Client: Which surface of the target, a ribosomal subunit interface protein, does this antibody Fv cover?

Target: MKIVYYLKNLKNLPQGVVDFIKRKSKKLEKIEEKEGEGILEIELRKDKETKEKSGIYKVKVIFDTPKRTANIIWGFGKNFYQAINDAFKKLYRSLRR

Starting design: VH: QVQLQESGPGLVAPSQSLSITCTVSGFSYEFYDVNWVRQPPGKGLEWLGMIKWAGVAHYNSALKSRLSISKDNSKSQVFLKMNSLHTDDTARYYCARRGPLEKTYWGQGTTLTVSS VL: DIVLTQSPASLSASVGETVTITCRASGNVYNALAWYQQKQGKSPQLLVYSASDLQDGVPSRFSGSGSGTQYSLKINSLQPEDFGSYYCQHNYNFPLTFGGGTKLEIK

Here is the predicted structure of the unmutated complex.
Amino acid sequence: MKIVYYLKNLKNLPQGVVDFIKRKSKKLEKIEEKEGEGILEIELRKDKETKEKSGIYKVKVIFDTPKRTANIIWGFGKNFYQAINDAFKKLYRSLRR
Amino acid sequence: QVQLQESGPGLVAPSQSLSITCTVSGFSYEFYDVNWVRQPPGKGLEWLGMIKWAGVAHYNSALKSRLSISKDNSKSQVFLKMNSLHTDDTARYYCARRGPLEKTYWGQGTTLTVSS
Amino acid sequence: DIVLTQSPASLSASVGETVTITCRASGNVYNALAWYQQKQGKSPQLLVYSASDLQDGVPSRFSGSGSGTQYSLKINSLQPEDFGSYYCQHNYNFPLTFGGGTKLEIK
Repeated sequence: MKIVYYLKNLKNLPQGVVDFIKRKSKKLEKIEEKEGEGILEIELRKDKETKEKSGIYKVKVIFDTPKRTANIIWGFGKNFYQAINDAFKKLYRSLRR
Repeated sequence: QVQLQESGPGLVAPSQSLSITCTVSGFSYEFYDVNWVRQPPGKGLEWLGMIKWAGVAHYNSALKSRLSISKDNSKSQVFLKMNSLHTDDTARYYCARRGPLEKTYWGQGTTLTVSS
Repeated sequence: DIVLTQSPASLSASVGETVTITCRASGNVYNALAWYQQKQGKSPQLLVYSASDLQDGVPSRFSGSGSGTQYSLKINSLQPEDFGSYYCQHNYNFPLTFGGGTKLEIK
């Protein structure tokens, strides 16, 4: 599985955040066994306060395989770790269906 | 920059077959899908199918029996084939590529007229 | 197959007005929804993807919103270049169907 990172309103991507994403993505390997090599696109945003949430960190996760359309998930939190955890929790829920 | 260009026969008789080529250039992203979309004169857009980066094709269910999508990675070309043409297949045919973050890039389209 | 119903089918408006176009899905598309603009004689161009994200170069007067089965495209302060046709499309599952379109004409 290839993981591609995109930054919006950020200068750099801390290695700890990358390592966390890699750990959270491990379970996707079981989907790849059935569906072929996947791609995981991660967009990380740090915005000022939003209308819908007090947290300023957003993560967009897009998971795609040869066998399906892309799953597009937003995660939110007060730091990137919370936002990533929220996004992957929602992603895995969507994939169990 | 990414460019897509469709090329096809322009005019075809009913019951014949169509072959349209989409040539993709300026592309460095290896994980791309190519959609085929058509638009009859004065009407809306109709999704025909797509080929995923790994070569798996998916089709509009109503047209699946007449459609075939394939690609040649060495030439950066994607092919749409449609059999048993009707006058109702008269349309402008587009290829459209999925890029990073689900962004889409469109060709200019090529017109097919099916007429006896 | 998921059917997308756009409304209105046609709309007349003046420069400077604000308009809203809606797209209703026959099933949940989970924000996998795009909006395209098509000017007469031109290819469609992506405006909005993932329900609310603007494509690069699209003016901020365009905005997408919605969730579940109900989605909208809003155009604030219409400009002369905004007249044309607008289509929604979902990317949740195959087939990737389009809405029927909305023709936006100058009043």

Consultant: It lies across several strands and an adjoining loop. All structures here are computed, and each outcome reflects how a model rates the predicted interface, with nothing measured. Numbering runs sequentially along each chain, without an antibody scheme.

Client: What does heavy-chain Y29K + R98I do?

Consultant: The predicted effect is strongly negative. Heavy-chain R98 forms salt bridges with target E41 and D64, while heavy-chain Y29 grazes target I39 and E41. Isoleucine cannot pair with those acids, a plausible cost, but the variant has no reliably modelled placement to inspect.

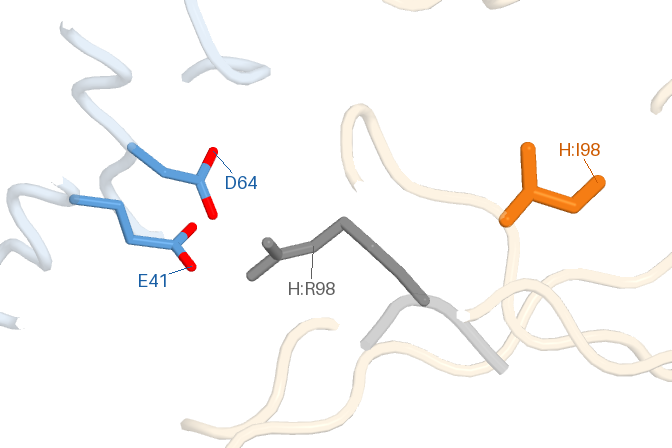
Heavy-chain R98I beside target E41 and D64, with the old side chain gray, the new one orange and target residues blue. Only one of the repeated predictions is pictured each time, with dashes for its possible hydrogen bonds; a bond that most other predictions lack is treated as absent in the text.

Client: And light-chain Y30H + N91H?

Consultant: This has a positive predicted effect, and both edits carry forward. Light-chain position 91 trades a backbone hydrogen bond to target T69 for glancing contacts, light-chain H30 remains peripheral, and heavy-chain L101 gains packing against target I62. These changes do not clearly explain the gain.

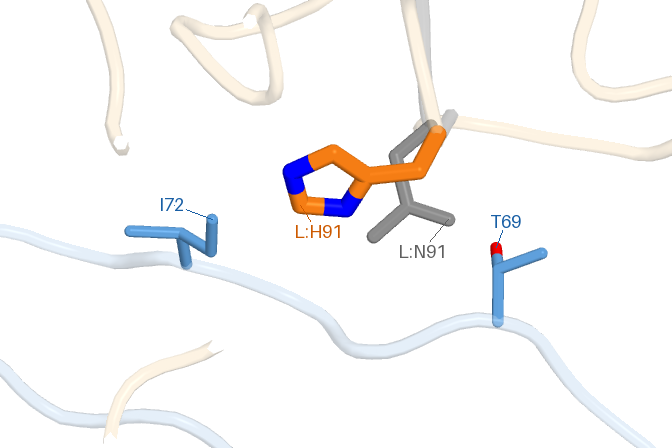
Light-chain N91H with target T69 and I72.

Client: How does heavy-chain P100I + light-chain N93Q compare with the best design so far?

Consultant: Its predicted effect is negative. Isoleucine rests against target Y6 as proline does, and glutamine, like asparagine, only brushes target T69. Elsewhere, light-chain S50 loses a hydrogen bond to target K60, which may contribute.

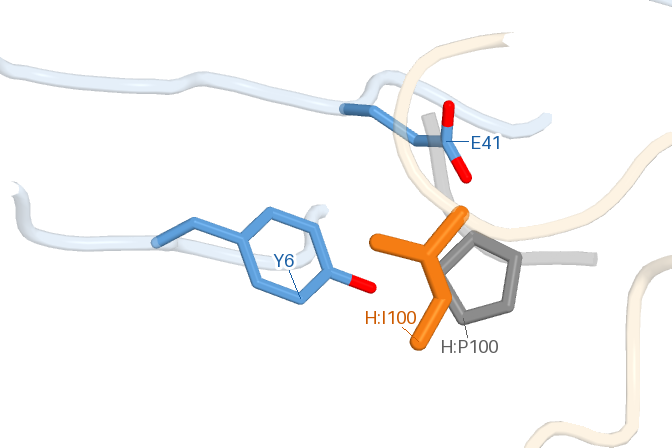
Heavy-chain P100I with target Y6 and E41.

Client: What about heavy-chain E102W + light-chain N93F + L96G?

Consultant: The predicted effect comes out negative. Tryptophan keeps the packing against target I62 and A70 and removes an acid near target E41 and D64, which sounds helpful. Phenylalanine still skims target T69, while glycine loses that faint contact. The contacts leave the cause unclear.

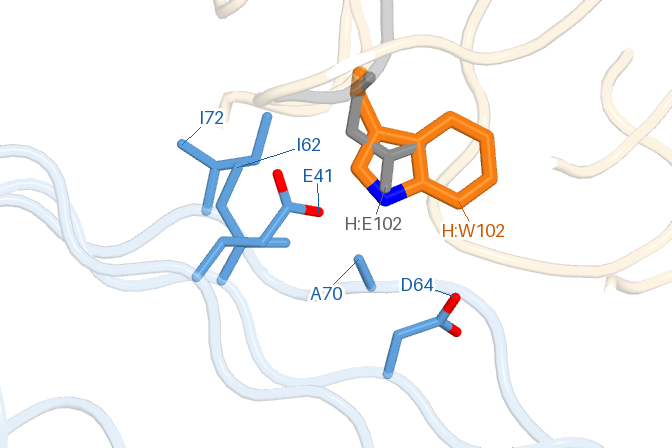
Heavy-chain E102W among target E41, I62, D64, A70 and I72.

Client: What happens with heavy-chain V34D + P100E + light-chain H30E?

Consultant: The predicted effect is positive, making this the best design so far. Light-chain E30 replaces marginal contacts with a salt bridge to target R97 and a hydrogen bond to target S94. Heavy-chain E100 still lies against target Y6, and heavy-chain D34 makes no lasting contact. The new charge pair may help offset the loss of both heavy-chain R98 salt bridges, though no edit is isolated.

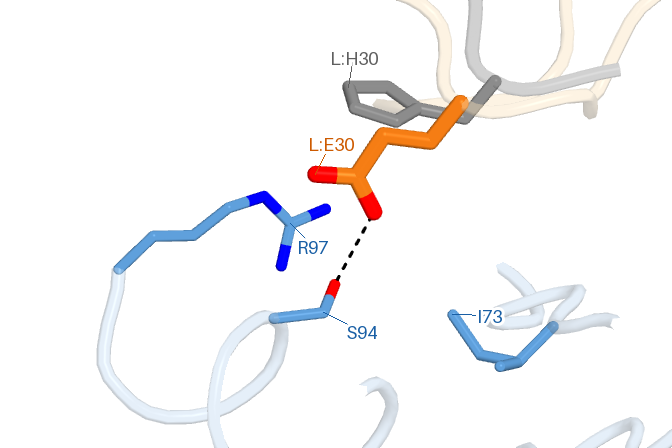
Light-chain H30E with target S94 and R97.

Client: And heavy-chain L101I + light-chain S50T?

Consultant: The predicted effect is about neutral, so neither is kept. Isoleucine preserves the packing against target Y6 and the backbone hydrogen bond to target E41. Threonine, like serine, offers target K60 a hydroxyl and touches target I72. Similar side chains appear to do similar jobs.

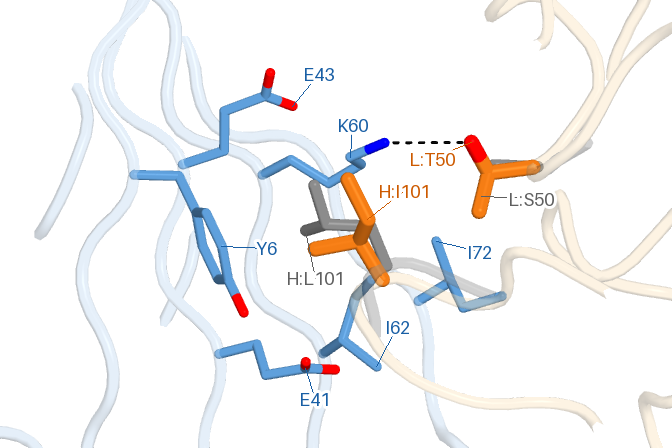
Heavy-chain L101I + light-chain S50T with target Y6, E41, K60 and I72.

Client: How does light-chain D53F + Y92E fare?

Consultant: It has a large negative predicted effect. Light-chain D53 forms salt bridges with target R45 and K60, which phenylalanine cannot do. The binder shifts, and light-chain E92 takes those partners, sitting near acidic target E43 and giving up the tyrosine's hydrogen bonds to target T69 and R97. Relocating the negative charge may pull the binder out of position.

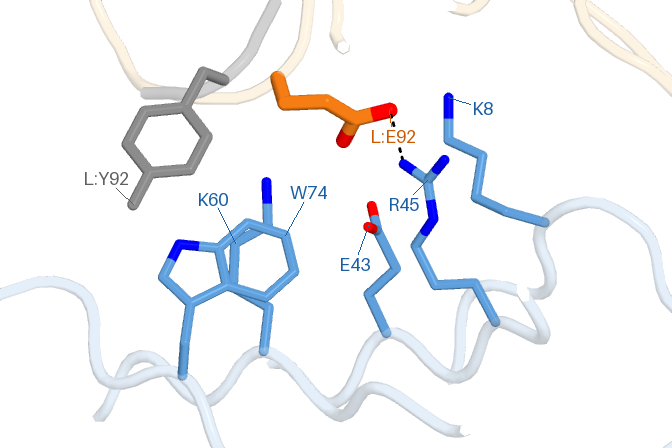
Light-chain Y92E near target E43, R45 and K60, with the old binder laid onto the new pose.

Client: What of heavy-chain L101G + light-chain Y49K + L96A?

Consultant: Here the predicted effect is strongly negative. Glycine keeps the backbone hydrogen bond to target E41 but has no side chain to cover target Y6. Lysine only grazes target K60, and alanine loses touch with target T69. Heavy-chain contacts with target I39 and P66 also disappear, so lost packing is a likely contributor.

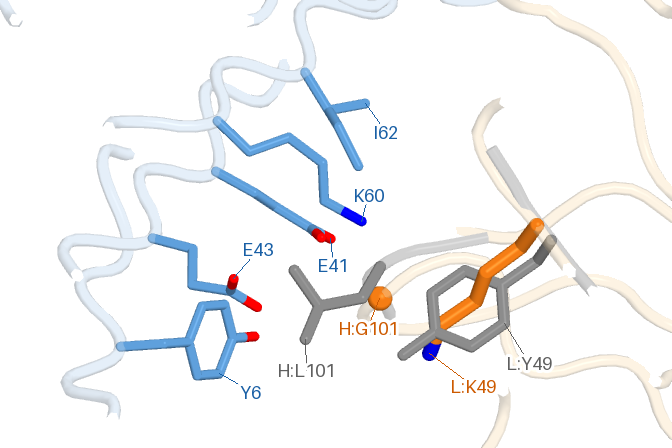
Heavy-chain L101G + light-chain Y49K with target Y6, E41 and K60.

Client: And light-chain N93S + F94Q?

Consultant: That variant's predicted effect is negative. The light-chain F94 ring lies against target R68 and T69, whereas glutamine holds neither. Light-chain position 93 stays marginal, which points toward the missing ring without proving it responsible.

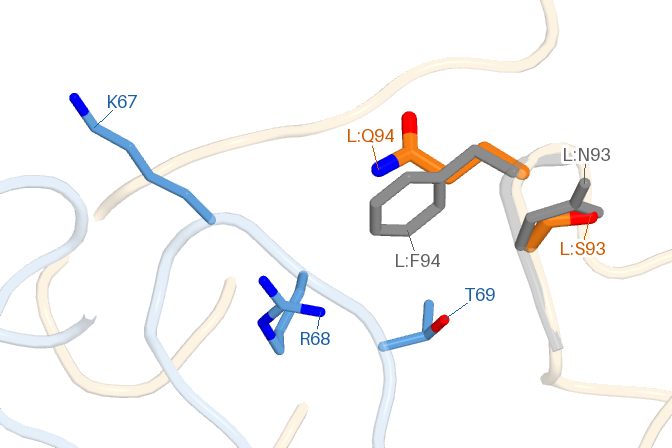
Light-chain N93S + F94Q with target K67, R68 and T69.

Client: What does heavy-chain F31K + K52R give?

Consultant: A strongly negative predicted effect. Heavy-chain position 31 loses its packing against target K2 and I39. Heavy-chain R52 retains the salt bridge to target D64, but not lysine's contact with target P66 or its hydrogen bond to the target R68 backbone. The binder shifts, suggesting that shape matters here alongside charge.

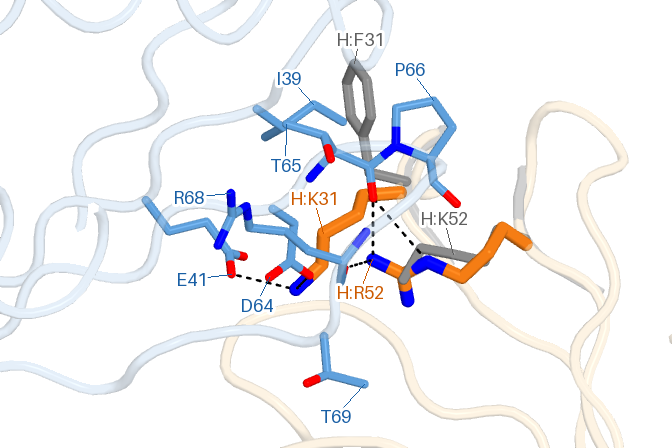
Heavy-chain F31K + K52R with target I39, D64, P66 and R68.

Client: How about heavy-chain Y29H + L101V + light-chain F94D?

Consultant: The predicted effect is negative by a wide margin. Histidine loses tyrosine's hydrogen bond and packing with target E41. Valine still reaches target Y6 but lacks the backbone hydrogen bond to target E41. Aspartate replaces the ring's packing with a hydrogen bond to target T69. Any of these could contribute.

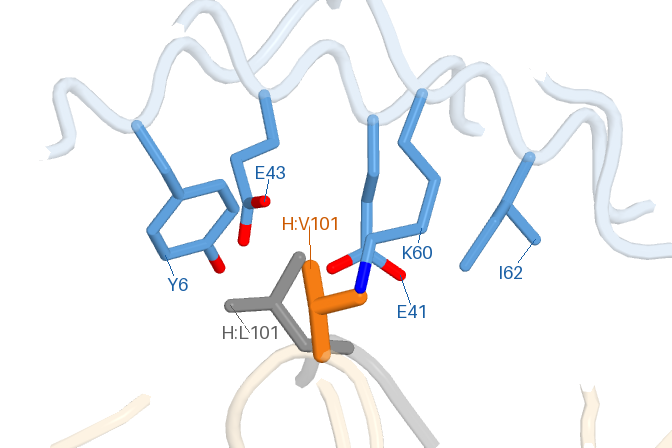
Heavy-chain L101V with target Y6, E41 and K60.

Client: And heavy-chain E30K + T104M?

Consultant: The predicted effect is positive, and both are kept. Heavy-chain E30 pairs with target K2 but sits near acidic target E37. Lysine gives up that pairing and turns the likely repulsion into a salt bridge. Heavy-chain R98 also regains its bridge to target D64. Heavy-chain position 104 has no stable target contact either way, so the charge reversal is the likelier cause, though it is not tested alone.

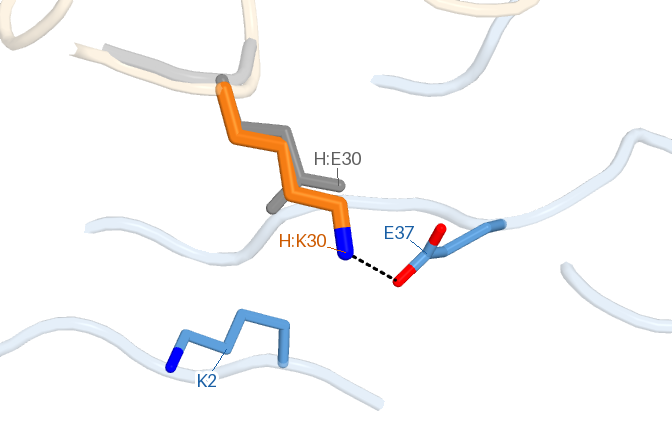
Heavy-chain E30K with target K2 and E37.

Client: What follows from heavy-chain H58M + R98H?

Consultant: Against the best design so far, the predicted effect is strongly negative. Methionine loses the hydrogen bond from heavy-chain H58 to the target P66 backbone and only skims target K67. Heavy-chain H98, shorter than arginine and mostly uncharged, drops the salt bridge to target D64. Both polar losses plausibly matter.

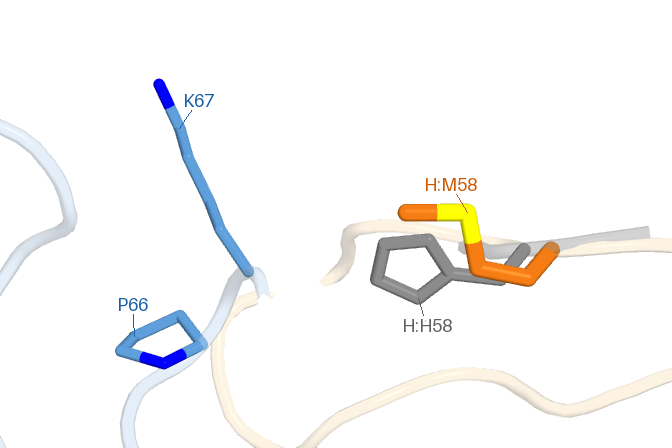
Heavy-chain H58M with target P66 and K67.

Client: What about light-chain F94S + L96F?

Consultant: This carries a large negative predicted effect. Serine gives up the packing against target R68 and T69, while the new phenylalanine reaches only the latter. Heavy-chain contacts change too, with packing lost at target E37, E41 and T65. A nearby ring apparently cannot stand in for the original.

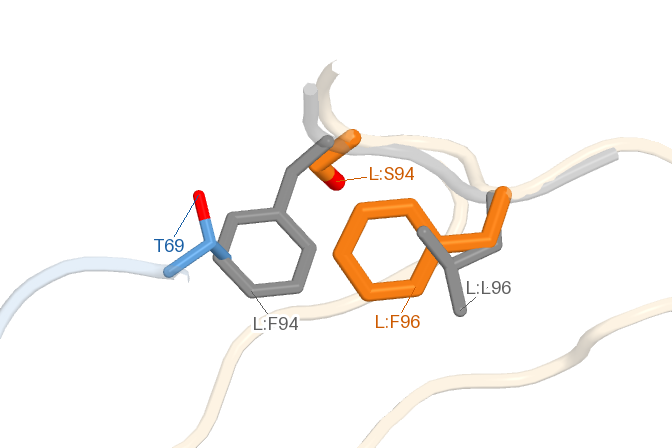
Light-chain F94S + L96F near target T69, with the old binder laid onto the new pose.

Client: And heavy-chain K52R + W53Y + V56S?

Consultant: The predicted effect is sharply negative. The original residues all hold target P66, and the broad tryptophan also spans target E37 to I39, D64 and T65. The variant binds in a different modelled pose: tyrosine retains only target I39, arginine pairs with target E41 and D64, and serine hydrogen-bonds to the latter. The new polar contacts seem a poor exchange for the fit around the loop.

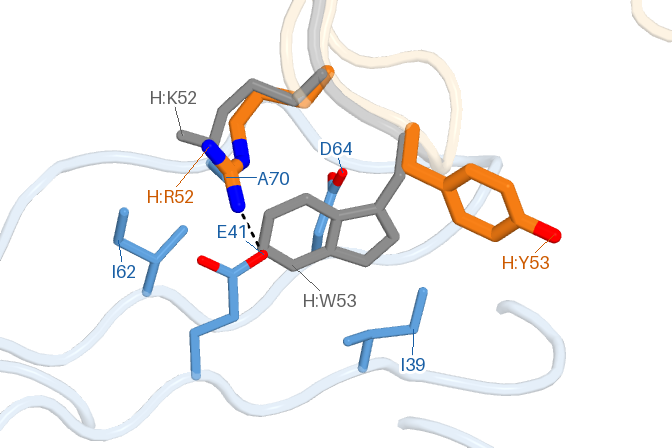
Heavy-chain K52R + W53Y near target I39, E41 and D64, with the old binder laid onto the new pose.

Client: Which design is best overall?

Consultant: The one carrying heavy-chain E30K + V34D + P100E + T104M and light-chain Y30E + N91H. Relative to the start, their predicted effect is strongly positive, and the interface is confidently modelled.

Final design: VH: QVQLQESGPGLVAPSQSLSITCTVSGFSYKFYDDNWVRQPPGKGLEWLGMIKWAGVAHYNSALKSRLSISKDNSKSQVFLKMNSLHTDDTARYYCARRGELEKMYWGQGTTLTVSS VL: DIVLTQSPASLSASVGETVTITCRASGNVENALAWYQQKQGKSPQLLVYSASDLQDGVPSRFSGSGSGTQYSLKINSLQPEDFGSYYCQHHYNFPLTFGGGTKLEIK

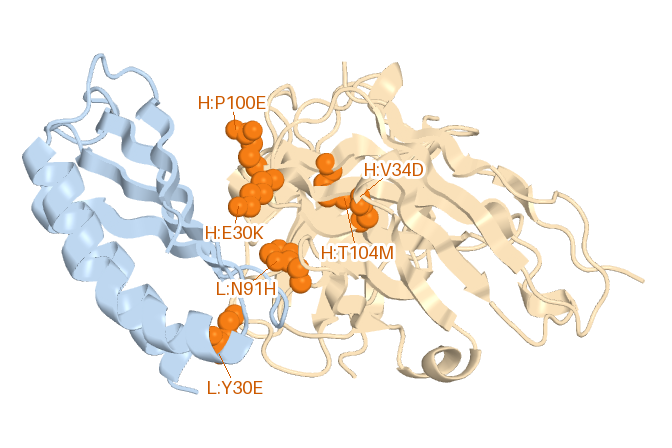
The whole final complex, with the target pale blue, the binder pale orange and side chains that differ from the start as orange spheres.

Client: So what does this target want from a binder?

Consultant: The predictions favor a close fit around target D64 to T69. Heavy-chain K52 and R98 supply positive charge, heavy-chain H58 bonds to the target backbone, and heavy-chain W53 and V56 join light-chain F94 in packing against the loop. On the strands, they favor aromatics at heavy-chain 29 and 31, and leucine or isoleucine at heavy-chain 101 against target Y6. At the edges, they favor complementary charges: heavy-chain K30 for target E37 and light-chain E30 for target R97.

They argue against exchanging those rings for polar residues, stripping the side chain from heavy-chain 101, moving the acid from light-chain 53 to 92, or assuming arginine can replace heavy-chain K52. Because every variant combines edits, each single-position preference remains an inference.